# Mutations in a minibinder designed against the LexA repressor

LexA repressor target sequence: MQNKINEKQQKILDFLNEQIEKNGYPPSVREICNAVGFKSTSTVHSYLEKLRKQGLIQKDPSKPRALKVINNKKNSKTDEPKNIYSGKELVEVPIIGKVTAGQPILAVENIEDTFPLPLDFVQNSTVFMLRVQGDSMIEAGIFDNDYIVVKQQSTANNGDIVVALIDDEATVKTFYKEKGFIRLQPANKFYDPIIVRDNLSILGKVIGVFRKM

Starting minibinder: MRLRLKAQFMYPKFNPDGSITVVSLYIWVDDDGREYVEEESVTVRTQEEYRRAWAELARRARARQ

Folding the sequences together gives this model.
């Protein structure tokens, strides 16, 4: 296989390196799309896959070197900042843009973007991310515009923060099973609990929060 | 030098001894564009303690701005 890359592949690598160095975390697929000038994130996925096959970016524990070699070996004269992605194996996590009743959450048409997270955060779980809209969970430390990392599962224990689907709308609340009903509790005193007796779907449990400031 | 809080990332570690370490990472940037990572964590043994520690650490990001 050839090791030649085209102008757009190089632009992606440059942007990846720049953003990791500047922000301490890699950009999302949509951010890459906007920076390089593609109209579709599917085009970015195709380019990233080609770069992976060529060994220029890595998800394999044994091969994280393509990005590192290009970027980090030149600037060691100052105190180097640490970031949460330095030296870690990464996994692409889908960001779900629309949650639709009756469809699998990870169906391709529901995936808006992907975002790399360290393997240590996701381990062997099937995970996805959602962008939080609203302030019903602020007392639990989940704010408007946060990205929540969700472990896909259909059950929950009392006190779990879950993503639940009710009447075709997804919501993030604390789960409590009571006699004869489920209570989905906001973490905000200005919101009332949601009482559900039927037609509740648990989509997953919140296991992490990523917040841009 | 002034530091601006750029991002927070929170996650649990489930330790082999059955304890849970809640980790909060803070990414700061100075006026020169240098990044600094501050780590804060707490280790607990029960689910109730875990929920409480999580909420506490999440709220502390606002205090750092």
């Amino acid at each position: 296989m050839q090791n030649k890359i085209n102008e757009k592949q190089q632009k992606i690598l440059d942007f990846l390196n720049e953003q990791i160095e500047k922000n301490g975390y890699p950009p999302s697929v949509r951010e890459i799309c906007n920076a390089v000038g593609f109209k579709s994130t599917s085009t970015v996925h195709s380019y990233l896959e080609k770069l992976r096959k060529q060994g220029l970016i890595q998800k394999d524990p044994s091969k994280p070197r393509a990005l590192k070699v290009i970027n980090n070996k030149k600037n060691s004269k100052t105190d180097e900042p640490k970031n949460i992605y330095s030296g870690k194996e990464l996994v692409e996590v889908p960001i779900i843009g629309k949650v639709t009743a009756g469809q699998p959450i990870l169906a391709v048409e529901n995936i808006e973007d992907t975002f790399p997270l360290p393997l240590d955060f996701v381990q062997n779980s099937t995970v996805f991310m959602l962008r939080v809209q609203g302030d019903s969970m602020i007392e639990a430390g989940i704010f408007d515009n946060d990205y929540i990392v969700v472990k896909q599962q259909s059950t929950a224990n009392n006190g779990d923060i879950v993503v639940a689907l009710i009447d075709d709308e997804a919501t993030v609340k604390t789960f409590y099973k009571e006699k004869g009903f489920i209570r989905l509790q906001p973490a905000n005193k200005f919101y009332d609990p949601i009482i559900v007796r039927d037609n509740l779907s648990i989509l997953g449990k919140v296991i992490g929060v990523f917040r841009k400031m | 030098m002034r530091l601006r809080l750029k991002a927070q990332f929170m996650y649990p570690k489930f330790n082999p001894d059955g304890s849970i370490t809640v980790v909060s990472l803070y990414i700061w940037v100075d006026d020169d564009g240098r990044e600094y990572v501050e780590e804060e964590s707490v280790t607990v043994r029960t689910q109730e303690e875990y929920r409480r520690a999580w909420a506490e650490l999440a709220r502390r990001a606002r205090a750092r701005q």

All structures and binding outcomes described here were predicted by computation, not measured.

## Ala7Glu

Ala7, on the binder's first strand, lightly contacted the target's Arg211, Lys212 and Met213. The candidate with Ala7Glu was predicted to be a weaker binder than the current lead, the starting design, and was dropped.

No reliable bound arrangement emerged. Although glutamate might seem suited to the nearby positive charges, there may have been too little room for it beside the target's strand.

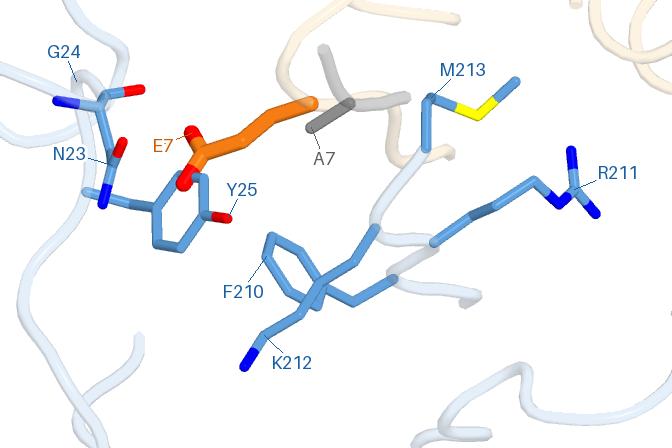
Ala7Glu is overlaid on the earlier pose, with the old side chain gray, the new one orange and target residues, including Phe210, Arg211, Lys212 and Met213, blue. Here and below, any dashes link polar atoms that lie close in one sampled model; the text counts only contacts that most of the models share.

## Met10Leu

Met10, further along the first strand, shared a backbone hydrogen bond with the target's Val209. The Met10Leu candidate was predicted to bind about as strongly as the current lead, which was retained.

The pose shifted, but the bond survived. A main-chain interaction could probably be supported equally well by either of these similarly sized nonpolar residues.

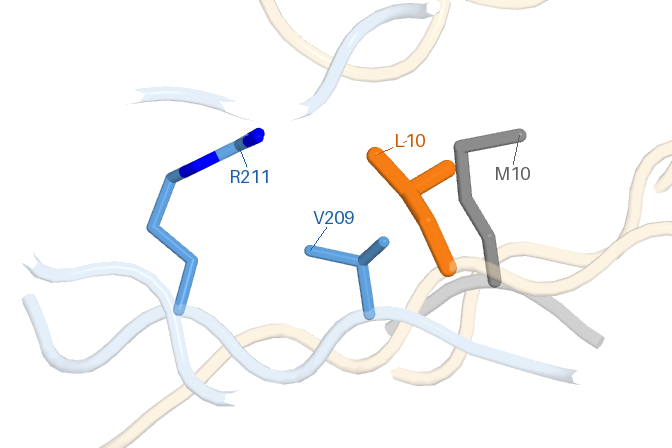
Met10Leu is shown beside target residues Val209 and Arg211.

## Arg51Ser

Arg51, on the binder's helix, had no lasting contact with the target. With Arg51Ser, predicted affinity stayed about level with that of the current lead, and arginine was kept.

Serine made no steady contact either. The binder moved, and its Trp54 gained a hydrogen bond to the backbone of the target's Ala140, without evident benefit. The positive charge at position 51 appeared dispensable.

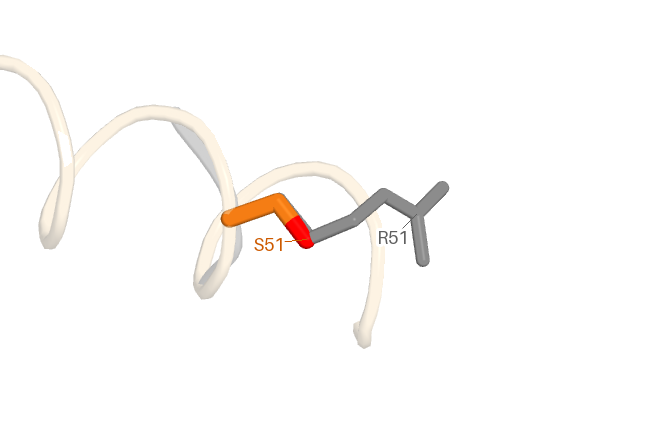
Arg51Ser is shown with the old binder overlaid on the new pose and no target residue near enough to draw.

## Gln8Asp

Gln8 joined the binder's first strand to the target's Arg211 through a backbone hydrogen bond. Between the current lead and the Gln8Asp candidate, the better predicted binder was the lead, which stayed in place.

The candidate could not be placed on the target with confidence. Aspartate is short, charged and poorly suited to strands, which may have outweighed any attraction to Arg211.

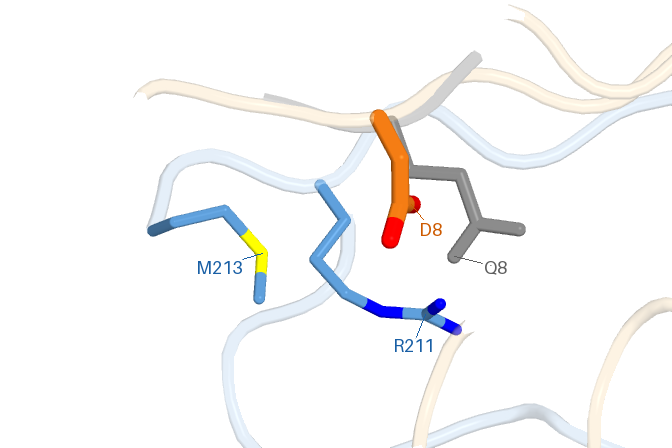
Gln8Asp is overlaid on the earlier pose beside target residues Arg211 and Met213.

## Glu35Asp

Glu35, on the binder's third strand, only grazed the target's Asn23. In the model, the Glu35Asp candidate behaved much like the current lead and was not adopted.

Aspartate kept the charge on a shorter side chain and made no persistent target contact. The original glancing contact had probably contributed little.

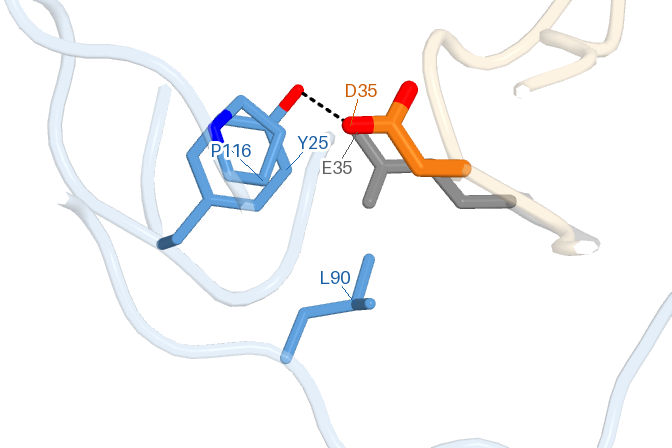
Glu35Asp is shown near target residues Tyr25, Leu90 and Pro116, with the old binder overlaid on the new pose.

## Gln8Leu

Gln8Leu placed a nonpolar side chain at the first-strand position whose backbone bonded to the target's Arg211. With this mutation, predicted affinity held roughly steady, and the current lead was unchanged.

Leucine preserved the backbone bond and rested against Arg211. In a shifted pose, the binder's Arg51 and Trp54 gained hydrogen bonds to the target backbone at Asn158 and Ala140, respectively. These brought no net advantage, but an uncharged residue of about glutamine's bulk seemed acceptable.

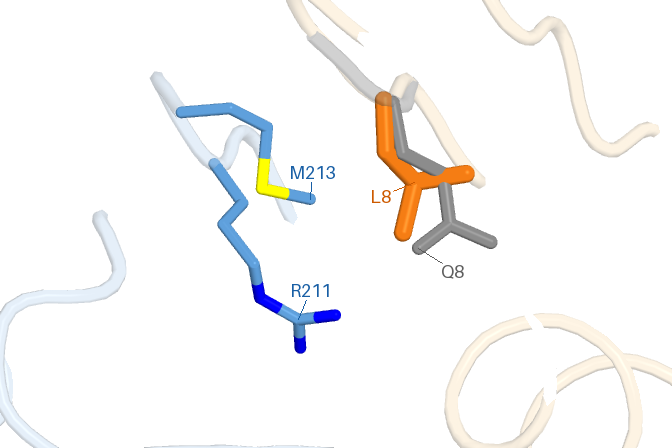
Gln8Leu is shown with target residues Arg211 and Met213.

## Gln8Arg

Gln8Arg gave the same binder position, paired through its backbone with the target's Arg211, a long, positively charged side chain. This candidate was a weaker predicted binder than the current lead and was set aside.

Modelling yielded no dependable pose. Repulsion from Arg211 was one possible cause, although the result with aspartate suggested that neither charge suited this position.

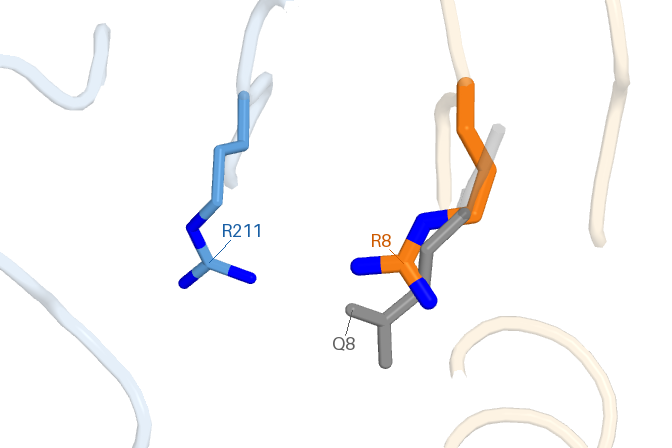
Gln8Arg is shown next to the target's Arg211.

## Phe9Pro

Phe9, on the binder's first strand, nestled against the target's Leu117, Phe121, Val209 and Phe210. The Phe9Pro candidate was predicted to bind less strongly than the current lead, so phenylalanine stayed.

No convincing complex was found. Proline removed an aromatic ring from a hydrophobic patch, and it also lacks the backbone amide hydrogen used in strand pairing. Either change could have undermined the interface.

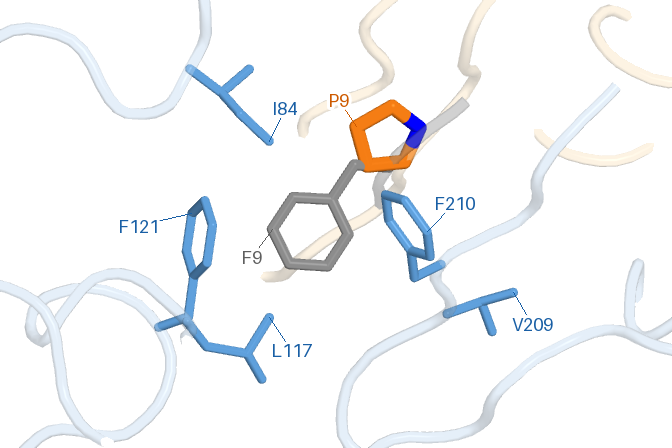
Phe9Pro is overlaid on the earlier pose among target residues Ile84, Leu117, Phe121, Val209 and Phe210.

## Arg51Lys

Arg51Lys exchanged one basic residue for another at a binder helix position with no steady target contact. The candidate's computed affinity remained close to that of the current lead, which was kept.

Lysine did not engage the target either. Together with the serine result, this suggested that polar residues of different lengths were tolerated here.

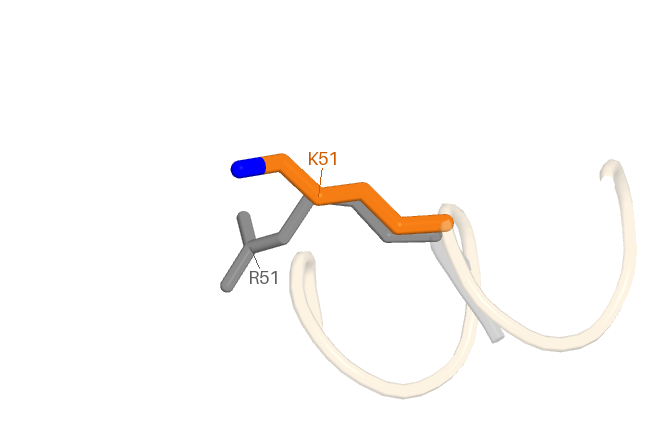
Arg51Lys is shown with the old binder superimposed on the new pose and no target residue within drawing range.

## Ala58Ile

Ala58, on the binder's helix, just reached the target's Arg211. Between the current lead and the Ala58Ile candidate, the better predicted binder was the candidate, by a wide margin. It became the current lead.

The pose adjusted, and isoleucine packed against the target's Gly141, Phe143 and Arg211. Its branched hydrocarbon side chain probably filled space that alanine had left empty. An aromatic ring, an exposed glycine and the aliphatic stem of an arginine can all offer surfaces for such packing.

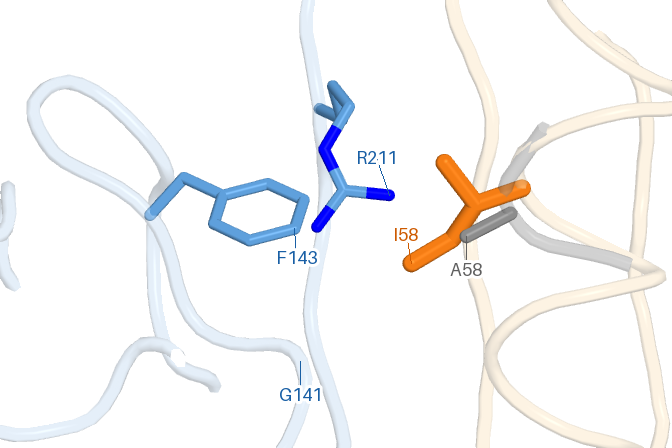
Ala58Ile is shown with target residues Gly141, Phe143 and Arg211, with the old binder overlaid on the new pose.

## Gln8Asn

In the lead now carrying Ile58, Gln8 made both its backbone bond and a further hydrogen bond to the target's Arg211. The Gln8Asn candidate behaved in the model as a far poorer binder than the current lead and was rejected.

Asparagine retained both bonds and packed against the target's Arg211 and Met213, so the contacts did not explain the loss. The pose did shift, and the shorter amide may have required a less favorable fit.

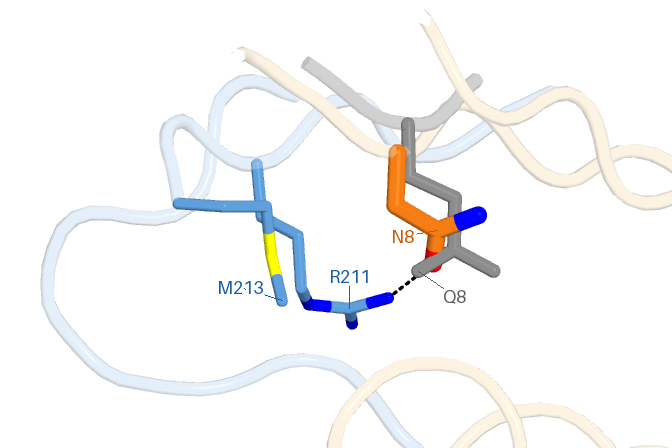
Gln8Asn is shown alongside target residues Arg211 and Met213.

## Arg51Phe

Arg51Phe put an aromatic ring on the binder's helix, where arginine still had no stable target contact. With this mutation, predicted affinity fell far below that of the current lead, which was retained.

Phenylalanine found no target partner, and the binder's Ile58 lost its packing against the target's Arg211. Unlike serine or lysine in the earlier lead, the bulky hydrophobic ring may have disturbed how the helix met the target.

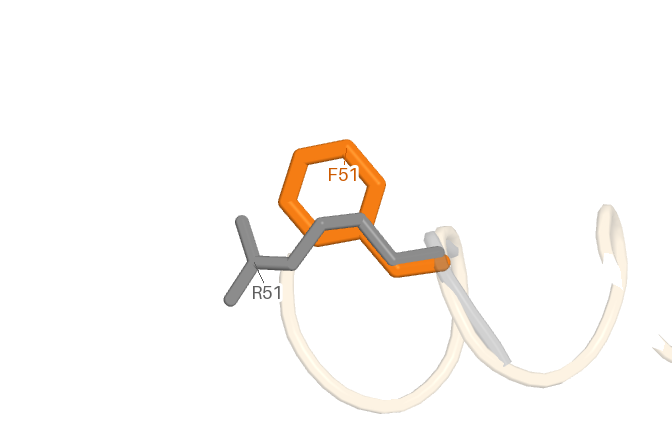
Arg51Phe is shown with the old binder laid over the new pose and no target residue close enough to appear.

## Glu38Asp

Glu38, on the binder's third strand, brushed the target's Asn83 and Ile84. The candidate with Glu38Asp was predicted to be a much weaker binder than the current lead and was discarded.

Aspartate had no steady target contact, and the pose moved, bringing the binder's Phe9 against the target's Pro118. Glutamate's longer reach or greater compatibility with strands may have mattered, but its faint contacts hardly accounted for so large a loss.

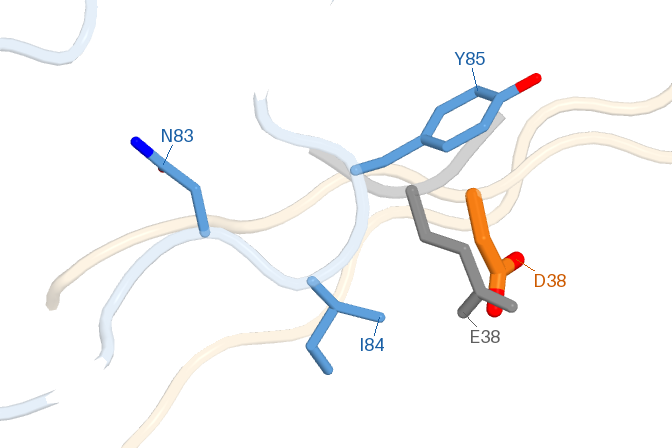
Glu38Asp is shown near target residues Asn83, Ile84 and Tyr85.

## Gln8Ala

Gln8Ala trimmed to a methyl group the side chain of the binder residue hydrogen-bonded to the target's Arg211. The candidate was expected to bind far less strongly than the current lead, and glutamine remained.

No trustworthy pose was obtained. Alanine can still make backbone bonds, so the side chain probably mattered too. Across all the replacements, position 8 seemed to need an uncharged residue with the bulk of glutamine or leucine, although leucine was tested only before Ala58Ile.

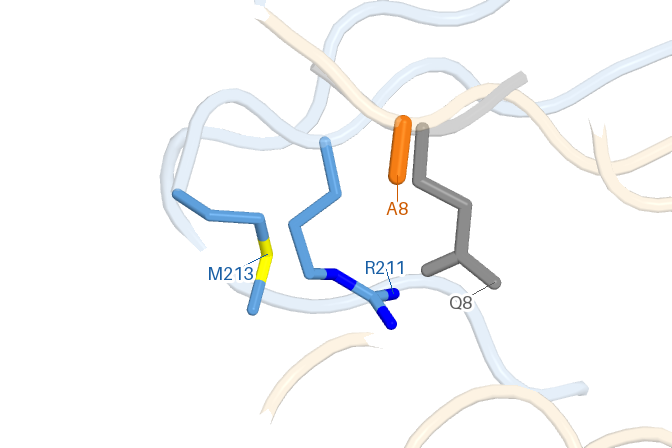
Gln8Ala is shown beside the target's Arg211 and Met213.

## Leu25Phe

Leu25, on the binder's second strand, made marginal contact with the target's Pro118. The Leu25Phe candidate's predicted affinity sank far below that of the current lead, so leucine was kept.

The model could not settle on a bound arrangement. Aromatic rings often pack well against proline, but this wider, more rigid side chain may have crowded the interface or the binder's own fold.

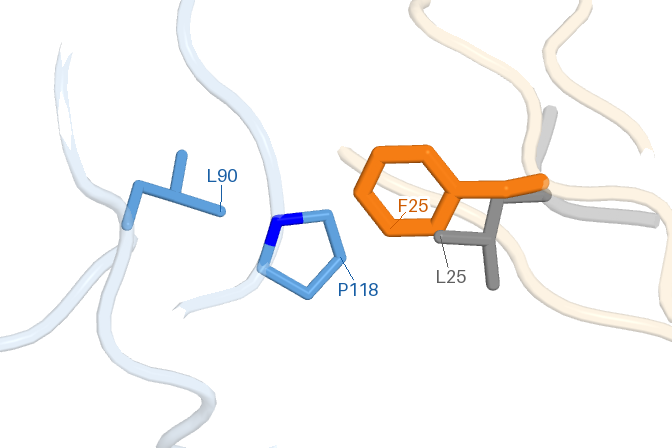
Leu25Phe is shown with target residues Leu90 and Pro118.

## Val37Trp

Val37, on the binder's third strand, formed a backbone hydrogen bond with Tyr85 in a target loop. Between the current lead and the Val37Trp candidate, the better predicted binder was the candidate. It became the lead, carrying both Trp37 and Ile58.

In the shifted pose, tryptophan only skimmed Tyr85, and the backbone bond was no longer seen. These contacts left the improvement unexplained.

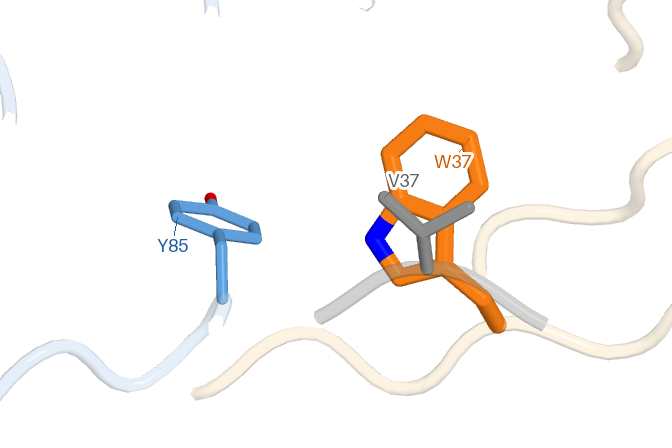
Val37Trp is shown next to the target's Tyr85.

## Ala55Phe

Ala55 lay about one helical turn from the binder's Ile58 and had no consistent target contact. The Ala55Phe candidate behaved in the model as a better binder than the current lead and replaced it.

Phenylalanine lay against the target's Glu139, Ala140 and Gly141, where a helix gives way to a loop. The small side chain of Ala140 and the absence of one at Gly141 probably let the ring approach closely, extending the surface covered by the binder's helix.

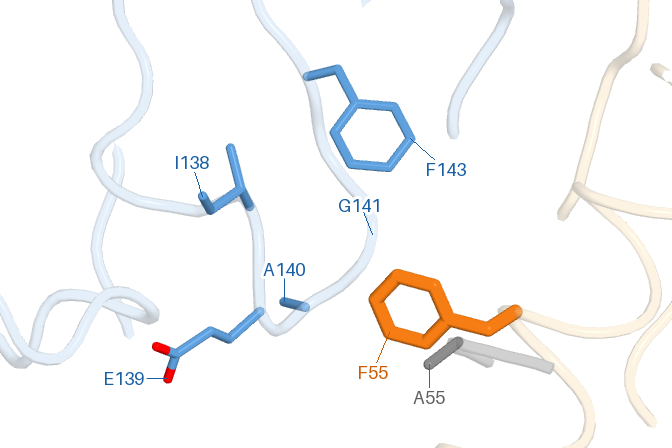
Ala55Phe is shown with target residues Ile138, Glu139, Ala140, Gly141 and Phe143.

## Val37Trp + Ala55Phe + Ala58Ile

The best design overall combined Val37Trp + Ala55Phe + Ala58Ile. It was predicted to bind far better than the starting design, with a confidently modelled interface.

Final sequence: MRLRLKAQFMYPKFNPDGSITVVSLYIWVDDDGREYWEEESVTVRTQEEYRRAWFELIRRARARQ

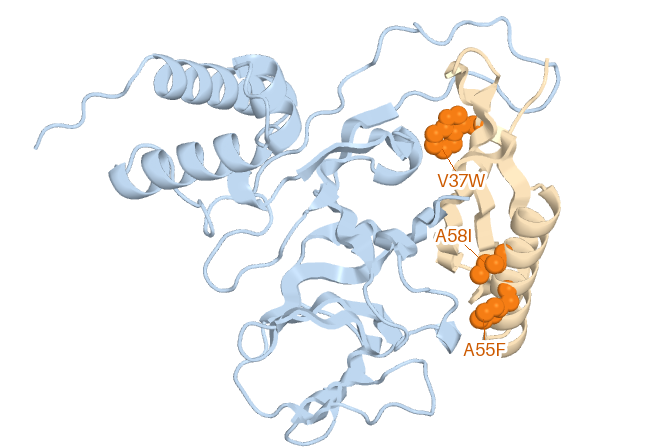
The whole final complex is shown with the target pale blue, the binder pale orange and the side chains that differ from the start as orange spheres.

## What the predictions favored against LexA

The predictions favored a binder strand paired with the target's C-terminal segment, with Lys6, Gln8 and Met10 making backbone hydrogen bonds to the target's Met213, Arg211 and Val209, respectively. Along this strand they favored small Ala7 against the target's Phe210, a neutral side chain of glutamine's size at position 8, and a nonpolar residue at 10. Aromatic Phe9 occupied the target patch formed by Leu117, Pro118, Phe121, Val149 and Gly208 through Phe210, while the binder's Tyr11 also lay against Phe121.

On the binder's helix, they favored substantial hydrophobic side chains. Ile58, the source of the largest predicted gain, met the target's Phe143 and Arg211, and Phe55 covered target residues Glu139 through Gly141. Beside them, Trp54 packed against the target's Gly141 and Val209 and hydrogen-bonded to its backbone at Ala140 and Gly141.

On the third strand, they favored tryptophan at 37 and glutamate at 38. In the final complex, Trp37 had recovered the backbone bond to the target's Tyr85 and rested against its Pro118, while Glu38 met the target's Ile84.

The predictions disfavored glutamate at binder position 7, charged or smaller residues at 8, proline at 9, aspartate at 38, and phenylalanine at 25 or 51. Added bulk thus helped only at particular sites, most clearly where an alanine on the helix lay within reach of target surface that a larger side chain could cover.